# Designing a minibinder for the strand edge of a cupin domain

A phenylalanine on an accessible strand marks this site on the (S)-ureidoglycine aminohydrolase cupin domain-containing protein from Pseudomonadota. A 63-residue minibinder meets its ring with both a strand and a helix. All structures and effects described here are a structural model's predictions, untested by experiment.

Target sequence: MISGDPKFRTWNVEEREGGLYAGIWESTPGKWRIVYDEWEFCHIVSGVSVVTEDGGQARTVKAGDSFVLRPGFKGSWEVLETTRKEYVIKL

Starting binder: SARKKLLAIYARDGQLILEVVDKEDYPKAQKKLLKAFDPGELYFFPYDPDDPDDLLEILKSVQ

This is the structural model for those sequences.
Amino acid sequence: MISGDPKFRTWNVEEREGGLYAGIWESTPGKWRIVYDEWEFCHIVSGVSVVTEDGGQARTVKAGDSFVLRPGFKGSWEVLETTRKEYVIKL
Amino acid sequence: SARKKLLAIYARDGQLILEVVDKEDYPKAQKKLLKAFDPGELYFFPYDPDDPDDLLEILKSVQ
Repeated sequence: MISGDPKFRTWNVEEREGGLYAGIWESTPGKWRIVYDEWEFCHIVSGVSVVTEDGGQARTVKAGDSFVLRPGFKGSWEVLETTRKEYVIKL
Repeated sequence: SARKKLLAIYARDGQLILEVVDKEDYPKAQKKLLKAFDPGELYFFPYDPDDPDDLLEILKSVQ
């Protein structure tokens, strides 16, 4: 489920065989559930988001923050201020 | 009300593709389309398929 009316943009900068993608993503405010069976490194360039794991704590992420979402993560991503992130994803 | 669809816009094989998806499917659609789109941008816009002004404004914005 998505709350709000977020717009999403993705630019793939690099992709390699075996499901490896690097790029830039941006979303305007909104909230949605995420379920990961992939690995993703995230670096937040700008904005404010909150990442919450089911049964766990919320994490606010802002410009300069880096973190990894791993297989088995279930929770939500909420964008409070338009967020741009750089990523490396292994699908 | 709130729009219940997203309009995905991306290039594939040199063609511009417009694809309507349910908002609740965004995470799956994002992952699926990461594998498929040509170099460039992948957009998802909130979208009401019954409002022709929505589509027109979206298309103007991606030029």

The binder's third strand pairs with the target backbone, Leu42 with target Thr10 and Phe44 with target Phe8. From the binder's helix, Tyr26 rests against target Phe8 and Trp32, while Lys23 and Lys31 form salt bridges with target Asp5 and Glu38, respectively. Each variant is made from, and compared with, the parent sequence, meaning the best design so far.

## The paired strand and the helix

Is E41L+Y43L worth making?

Result: Probably not; binding is predicted to fall sharply. Both leucines keep touching the target strand, but binder position 41 loses its salt bridge to target Arg9 and its hydrogen bond to target Trp11. This face may prefer polar or aromatic partners, though neither mutation is tested alone.

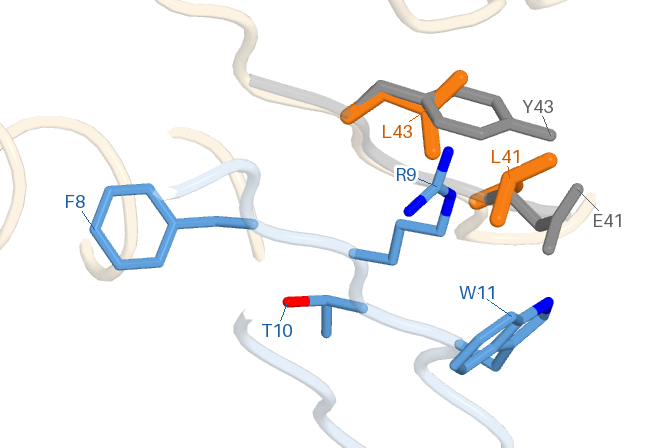
E41L+Y43L beside target Arg9 and Trp11, with old side chains gray, new ones orange and target residues blue. Throughout, dashed lines are the polar contacts of just the one model drawn; the text goes by what most predictions agree on, which may be fewer bonds.

After K23P, does the binder hold the target more or less avidly?

Result: Apparently neither; predicted binding is about the same. Proline keeps the contact with target Ile2 but gives up the Asp5 salt bridge and the hydrogen bond to the Gly4 backbone, suggesting that these polar links add little.

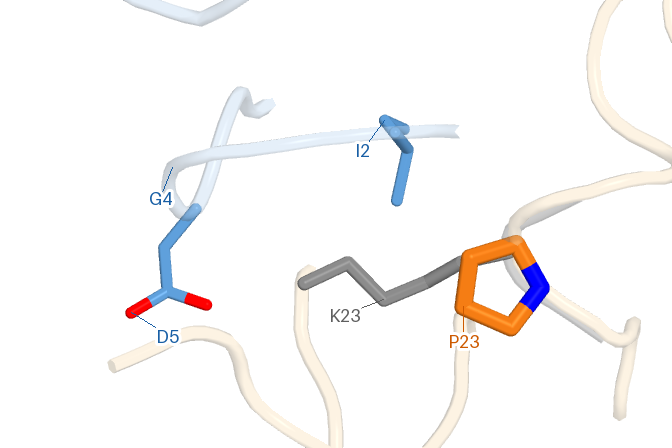
K23P beside target Ile2, Gly4 and Asp5.

Does L6W+K35L+Y43H disrupt association with the target?

Result: Yes, severe disruption is predicted. In the parent sequence, Leu6 grazes target Phe8, Lys35 touches target Leu91, and Tyr43 lies against target Arg9. The variant cannot be placed reliably, so crowding by the bulky tryptophan is only one possible cause.

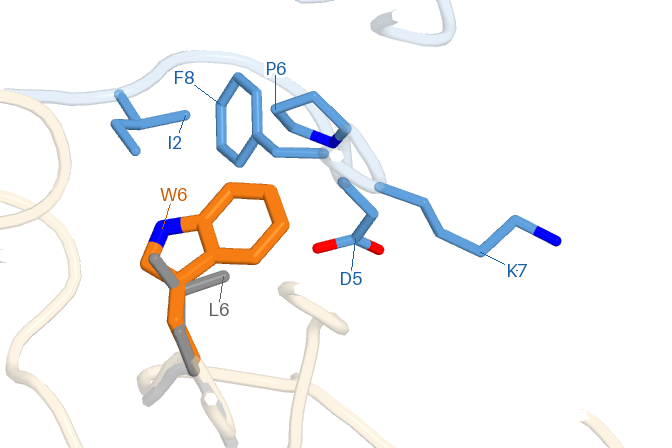
L6W laid onto the parent's pose, near target Ile2, Pro6 and Phe8.

If K23L+Y26L were built, would it beat the parent sequence?

Result: Probably not; it is expected to fall far short. No dependable complex emerges. Leucine lacks both the ring that binder Tyr26 sets against target Phe8 and Trp32 and the hydroxyl it offers target Trp25. Since position 23 tolerates proline, Y26L is the likelier cause.

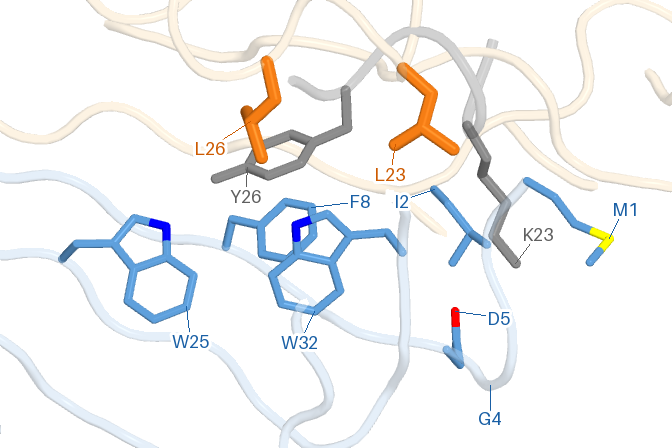
K23L+Y26L with target Asp5, Phe8, Trp25 and Trp32.

## The helix and the loop that follows it

Does K23R+G40K bind less well than the parent sequence?

Result: No, it is predicted to bind better, and both mutations are carried forward. Binder Arg23 keeps the lysine's links to target Gly4 and Asp5. Binder Lys40 makes a backbone hydrogen bond with target Asn12, which glycine only brushed. This may extend the strand pairing, although the credit cannot be divided. Binder Asp38 also ends up close to target Glu15.

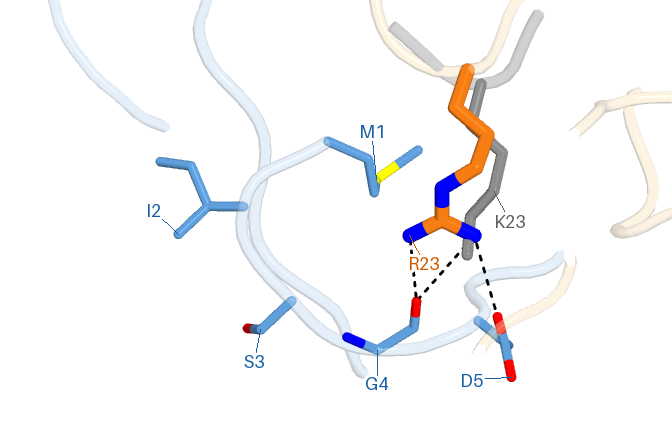
K23R beside target Met1, Gly4 and Asp5.

Is D38S worth adding?

Result: Probably, yes. A gain in binding is predicted, and Ser38 joins the parent sequence. The binder's aspartate held a negative charge beside target Glu15, whereas the neutral serine donates a hydrogen bond to it. Exchanging repulsion for attraction plausibly explains the gain.

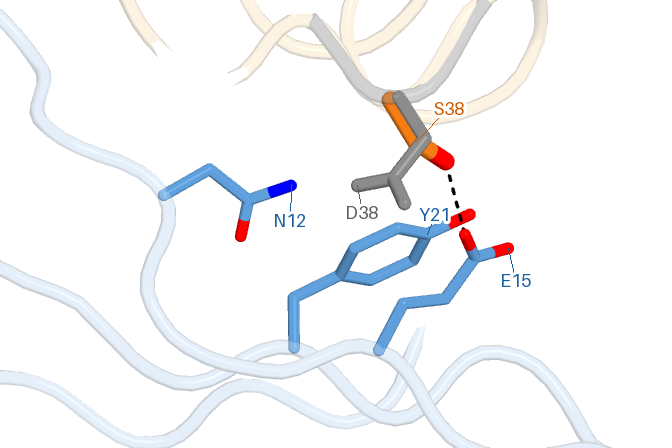
D38S near target Asn12, Glu15 and Tyr21.

After A2L+Y26F, is the target bound more or less avidly?

Result: Far less avidly, the model suggests. Binder residue 2 makes no lasting contact in either form. Phe26 still meets target Phe8 and Trp32 but cannot hydrogen-bond to Trp25, and binder Gln30 loses its bond to target Thr10. The missing hydroxyl is the leading suspect, though A2L is not excluded.

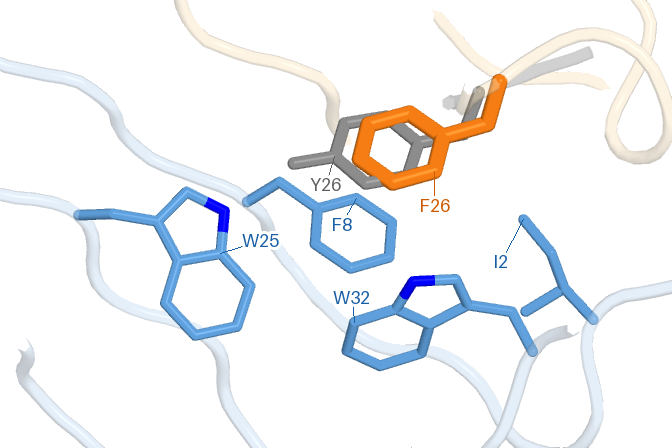
Y26F among target Ile2, Phe8, Trp25 and Trp32.

Does R23M+P27M+P39N disrupt association?

Result: Yes, and the predicted loss is large. Binder Met27 gains contacts with target Trp32, Ile34 and Tyr36, but Met23 drops the arginine's polar links. Asn39, like the proline, hardly reaches the target, while neighboring Ser38 loses its bond to target Glu15. Removing two prolines may loosen the binder's local shape.

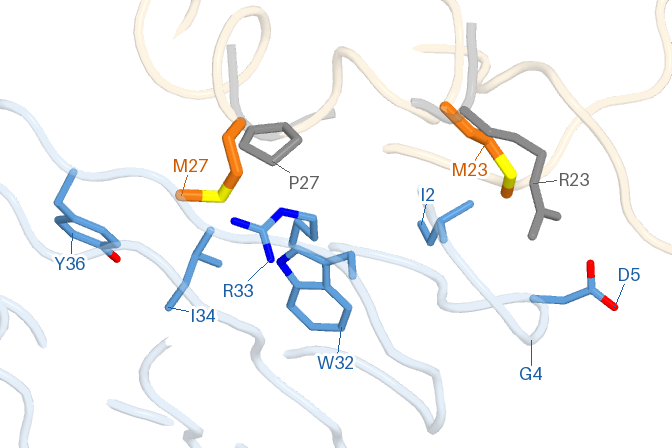
R23M+P27M with target Ile2, Asp5, Trp32, Ile34 and Tyr36.

Would R23E+L34A+L42W, once built, outdo the parent sequence?

Result: Probably not; computed binding is much weaker. Binder Glu23 cannot form a salt bridge with target Asp5, and Ala34 is too short to keep the leucine's packing against target Asn12 and Tyr21. Binder Trp42 retains the backbone bond to target Thr10 but adds bulk there. Any of the three could contribute.

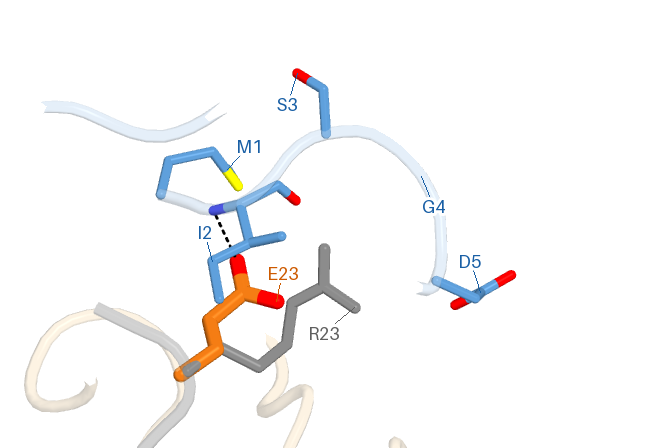
R23E beside target Met1, Ile2 and Asp5.

Does P39D+K40R bind less well than the parent sequence?

Result: Yes, weaker binding is predicted. Neither new residue stays in touch with the target, so the backbone bond to target Asn12 disappears, along with binder Ser38's bond to target Glu15. The proline may help hold this loop in position.

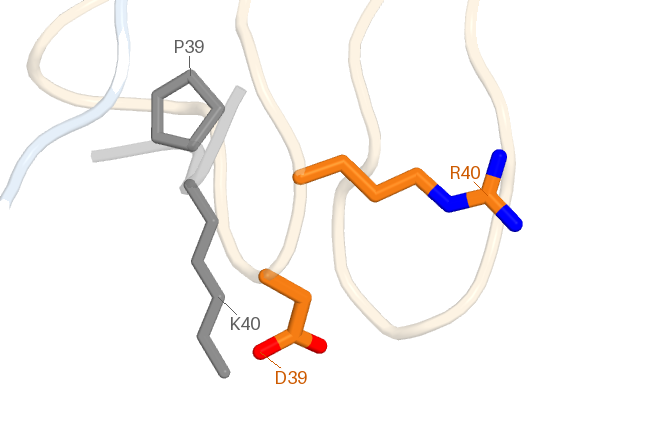
P39D+K40R, with the old binder laid onto the new pose and no target residue close enough to draw.

## The target's amino terminus and adjoining strand

Is R23A worth making?

Result: Not for binding; little change is expected, and Arg23 stays. Alanine touches target Met1 and forfeits the arginine's hydrogen bonds and salt bridge. New contacts elsewhere, including a backbone hydrogen bond from binder Arg3 to target Asp5, may compensate. As with K23P, the charge appears dispensable.

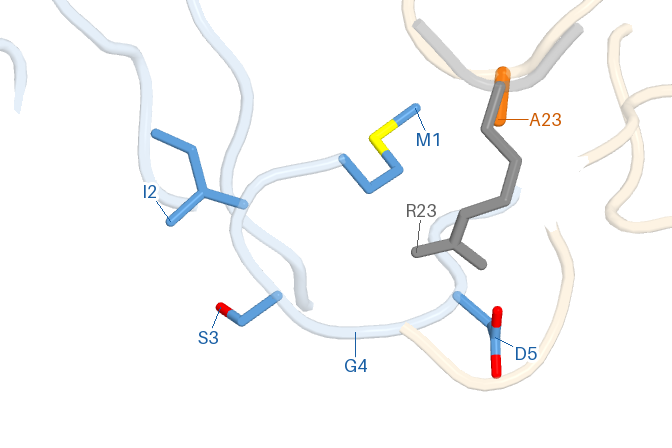
R23A beside target Met1, Ile2 and Asp5.

With A2M+K40I, does the binder attach more or less avidly?

Result: Less avidly, by prediction. Binder Met2 gains contacts with target Ser3, Gly4 and Asp5, and Ile40 preserves the backbone bond to target Asn12. The contacts do not explain the decline.

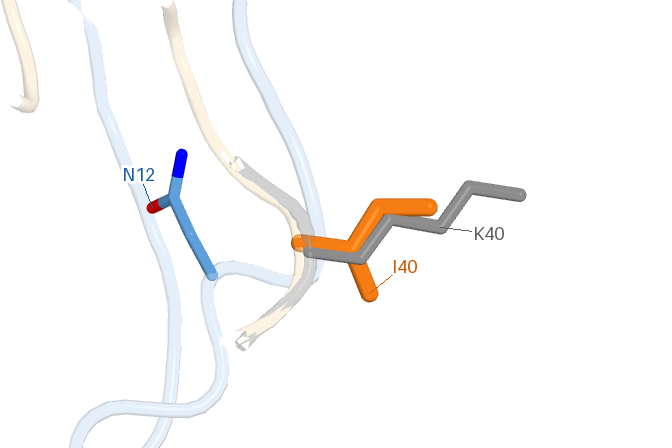
K40I beside target Asn12.

Does E41V disrupt association?

Result: No, modelled association is essentially unaffected, and the parent sequence stays. By now binder Glu41 merely rests on target Trp11, without its original salt bridge. Valine makes only glancing contact, but binder Tyr43 now reaches that tryptophan, perhaps making up the difference.

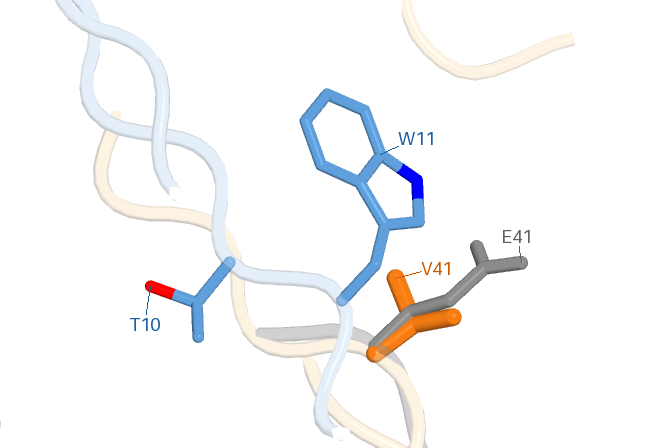
E41V beside target Thr10 and Trp11.

Assuming Y26I+S38N+L42P were built, would it beat the parent sequence?

Result: Probably not; it is predicted to fall far behind. There is no trustworthy pose to inspect. Still, isoleucine cannot reproduce binder Tyr26's bond to target Trp25, asparagine changes the partner of target Glu15, and proline lacks the backbone NH used in strand pairing, here opposite target Thr10.

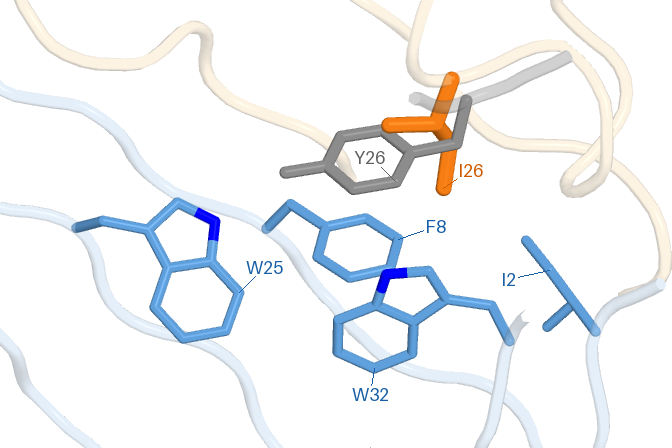
Y26I laid onto the parent's pose, among target Phe8, Trp25 and Trp32.

Does A2M+R3K+Y47V bind less well than the parent sequence?

Result: No, better binding is predicted, and all three mutations are kept. Binder Met2 reaches target Ser3 and Gly4, which alanine did not. Binder Lys3 lies against target Asp5 and hydrogen-bonds to it through the backbone, where arginine only grazed it. Residue 47 remains off the interface. The terminal contacts may explain the gain, but A2M also appeared in a losing variant, and no mutation is isolated.

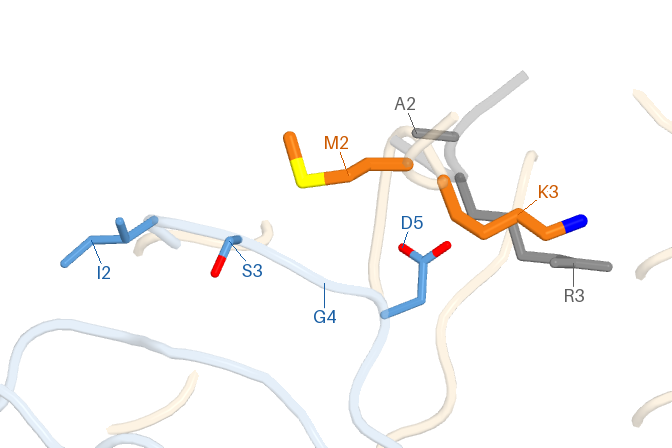
A2M+R3K beside target Ser3, Gly4 and Asp5.

## The helix face and the end of the paired strand

Is M2A+R23A+L34I worth pursuing?

Result: Not for binding; no real change is expected, so it is not kept. The alanines shed contacts with target Ser3, Gly4 and Asp5, but binder Lys4 takes over the Gly4 hydrogen bond and Asp5 salt bridge. Binder Ile34 keeps target Tyr21 while trading Asn12 for Ile89 and Leu91. These exchanges seem to balance.

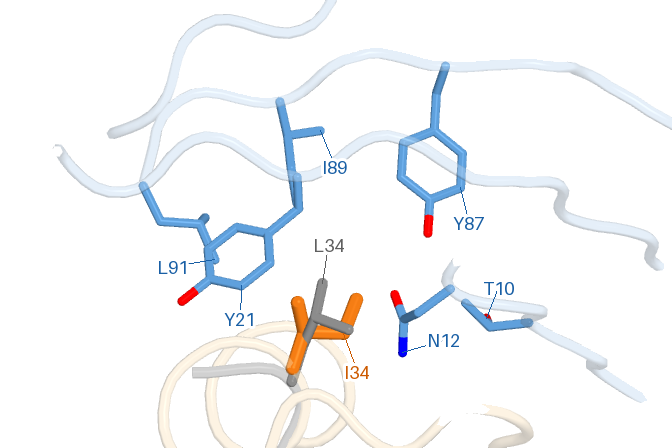
L34I among target Asn12, Tyr21, Ile89 and Leu91.

After L33F+F45Y, is binding more or less avid?

Result: Less avid, according to the model. Binder residue 33 stays clear of the target. Tyr45 keeps the packing against target Lys7 and Arg9 and adds a hydrogen bond to Arg9, while binder Lys3 loses its packing against target Asp5. These small shifts leave the loss largely unexplained.

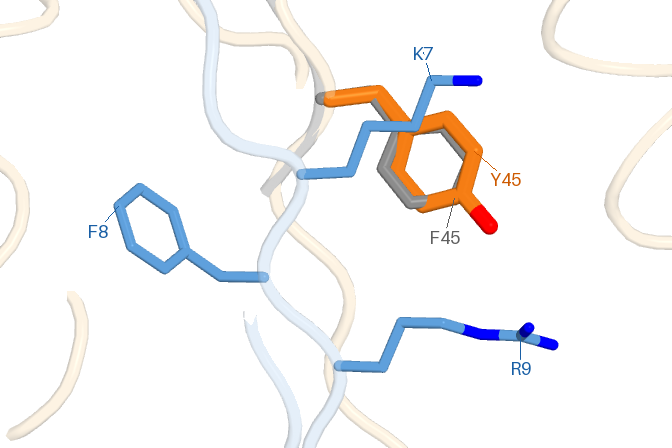
F45Y beside target Lys7, Phe8 and Arg9.

Does R23L+Y26D+K40D disrupt association?

Result: Yes, a severe loss is predicted. The model finds no convincing arrangement for the pair. Binder Asp26 would put a charge among target Phe8, Trp25 and Trp32, probably a costly replacement for a ring, though the other two mutations may add to the damage.

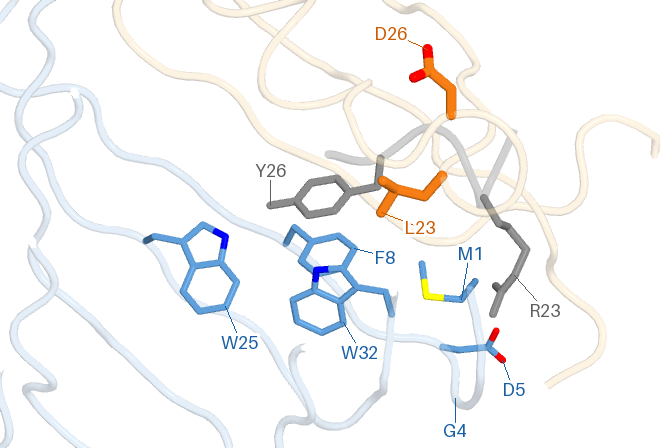
R23L+Y26D laid onto the parent's pose, near target Asp5, Phe8, Trp25 and Trp32.

If built, would E24L+P46E surpass the parent sequence?

Result: Probably not; much weaker binding is expected. Binder Leu24 gains firmer contact with target Met1, but Glu46 abandons the proline's fit against target Asp5, Pro6 and Lys7 and brings a like charge near Asp5. Binder Lys3 and Arg23 both lose their links to that aspartate, making repulsion a plausible cause.

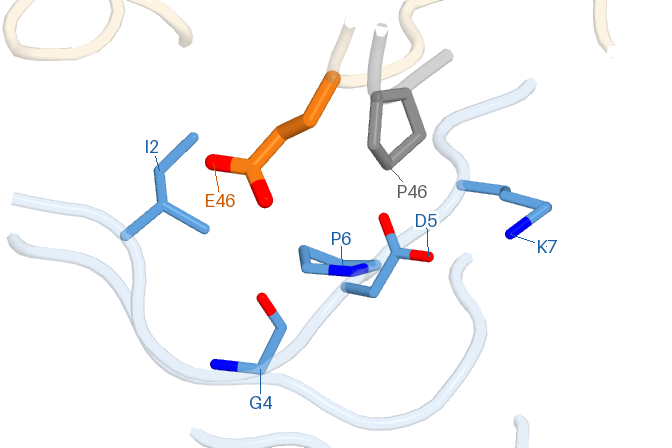
P46E near target Ile2, Asp5, Pro6 and Lys7.

## The whole interface

The best design carries A2M+R3K+K23R+D38S+G40K+Y47V. Its interface is modelled with confidence, and it is predicted to bind far better than the starting binder.

Final binder: SMKKKLLAIYARDGQLILEVVDREDYPKAQKKLLKAFSPKELYFFPVDPDDPDDLLEILKSVQ

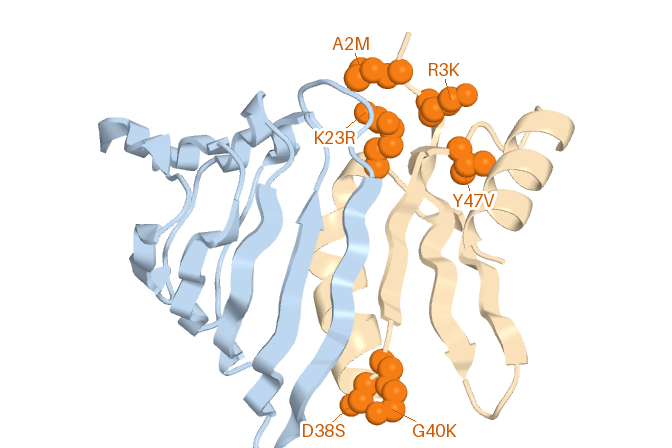
The final complex, with the target pale blue, the binder pale orange and side chains that differ from the start as orange spheres.

The predictions favor a binder whose backbone at positions 40, 42 and 44 pairs with target Asn12, Thr10 and Phe8. They also favor tyrosine at 26, with its ring against target Phe8 and Trp32 and its hydroxyl at Trp25. Every variant replacing it fares far worse, although each carries other mutations too.

Around this core, the preferred binder has a small, neutral hydrogen-bond donor at 38 for target Glu15, leucine or isoleucine at 34 for target Tyr21, and proline at 39 and 46. Its Gln30 and Lys31 bond to target Thr10 and Glu38 but are never varied. Contact between the two amino termini appears helpful, while binder position 23 can do without its charge and 41 accepts valine.

The predictions disfavor acidic side chains beside target Asp5 or Glu15, proline at binder position 42, and changes that pull the binder's loop away from target Asn12 and Glu15.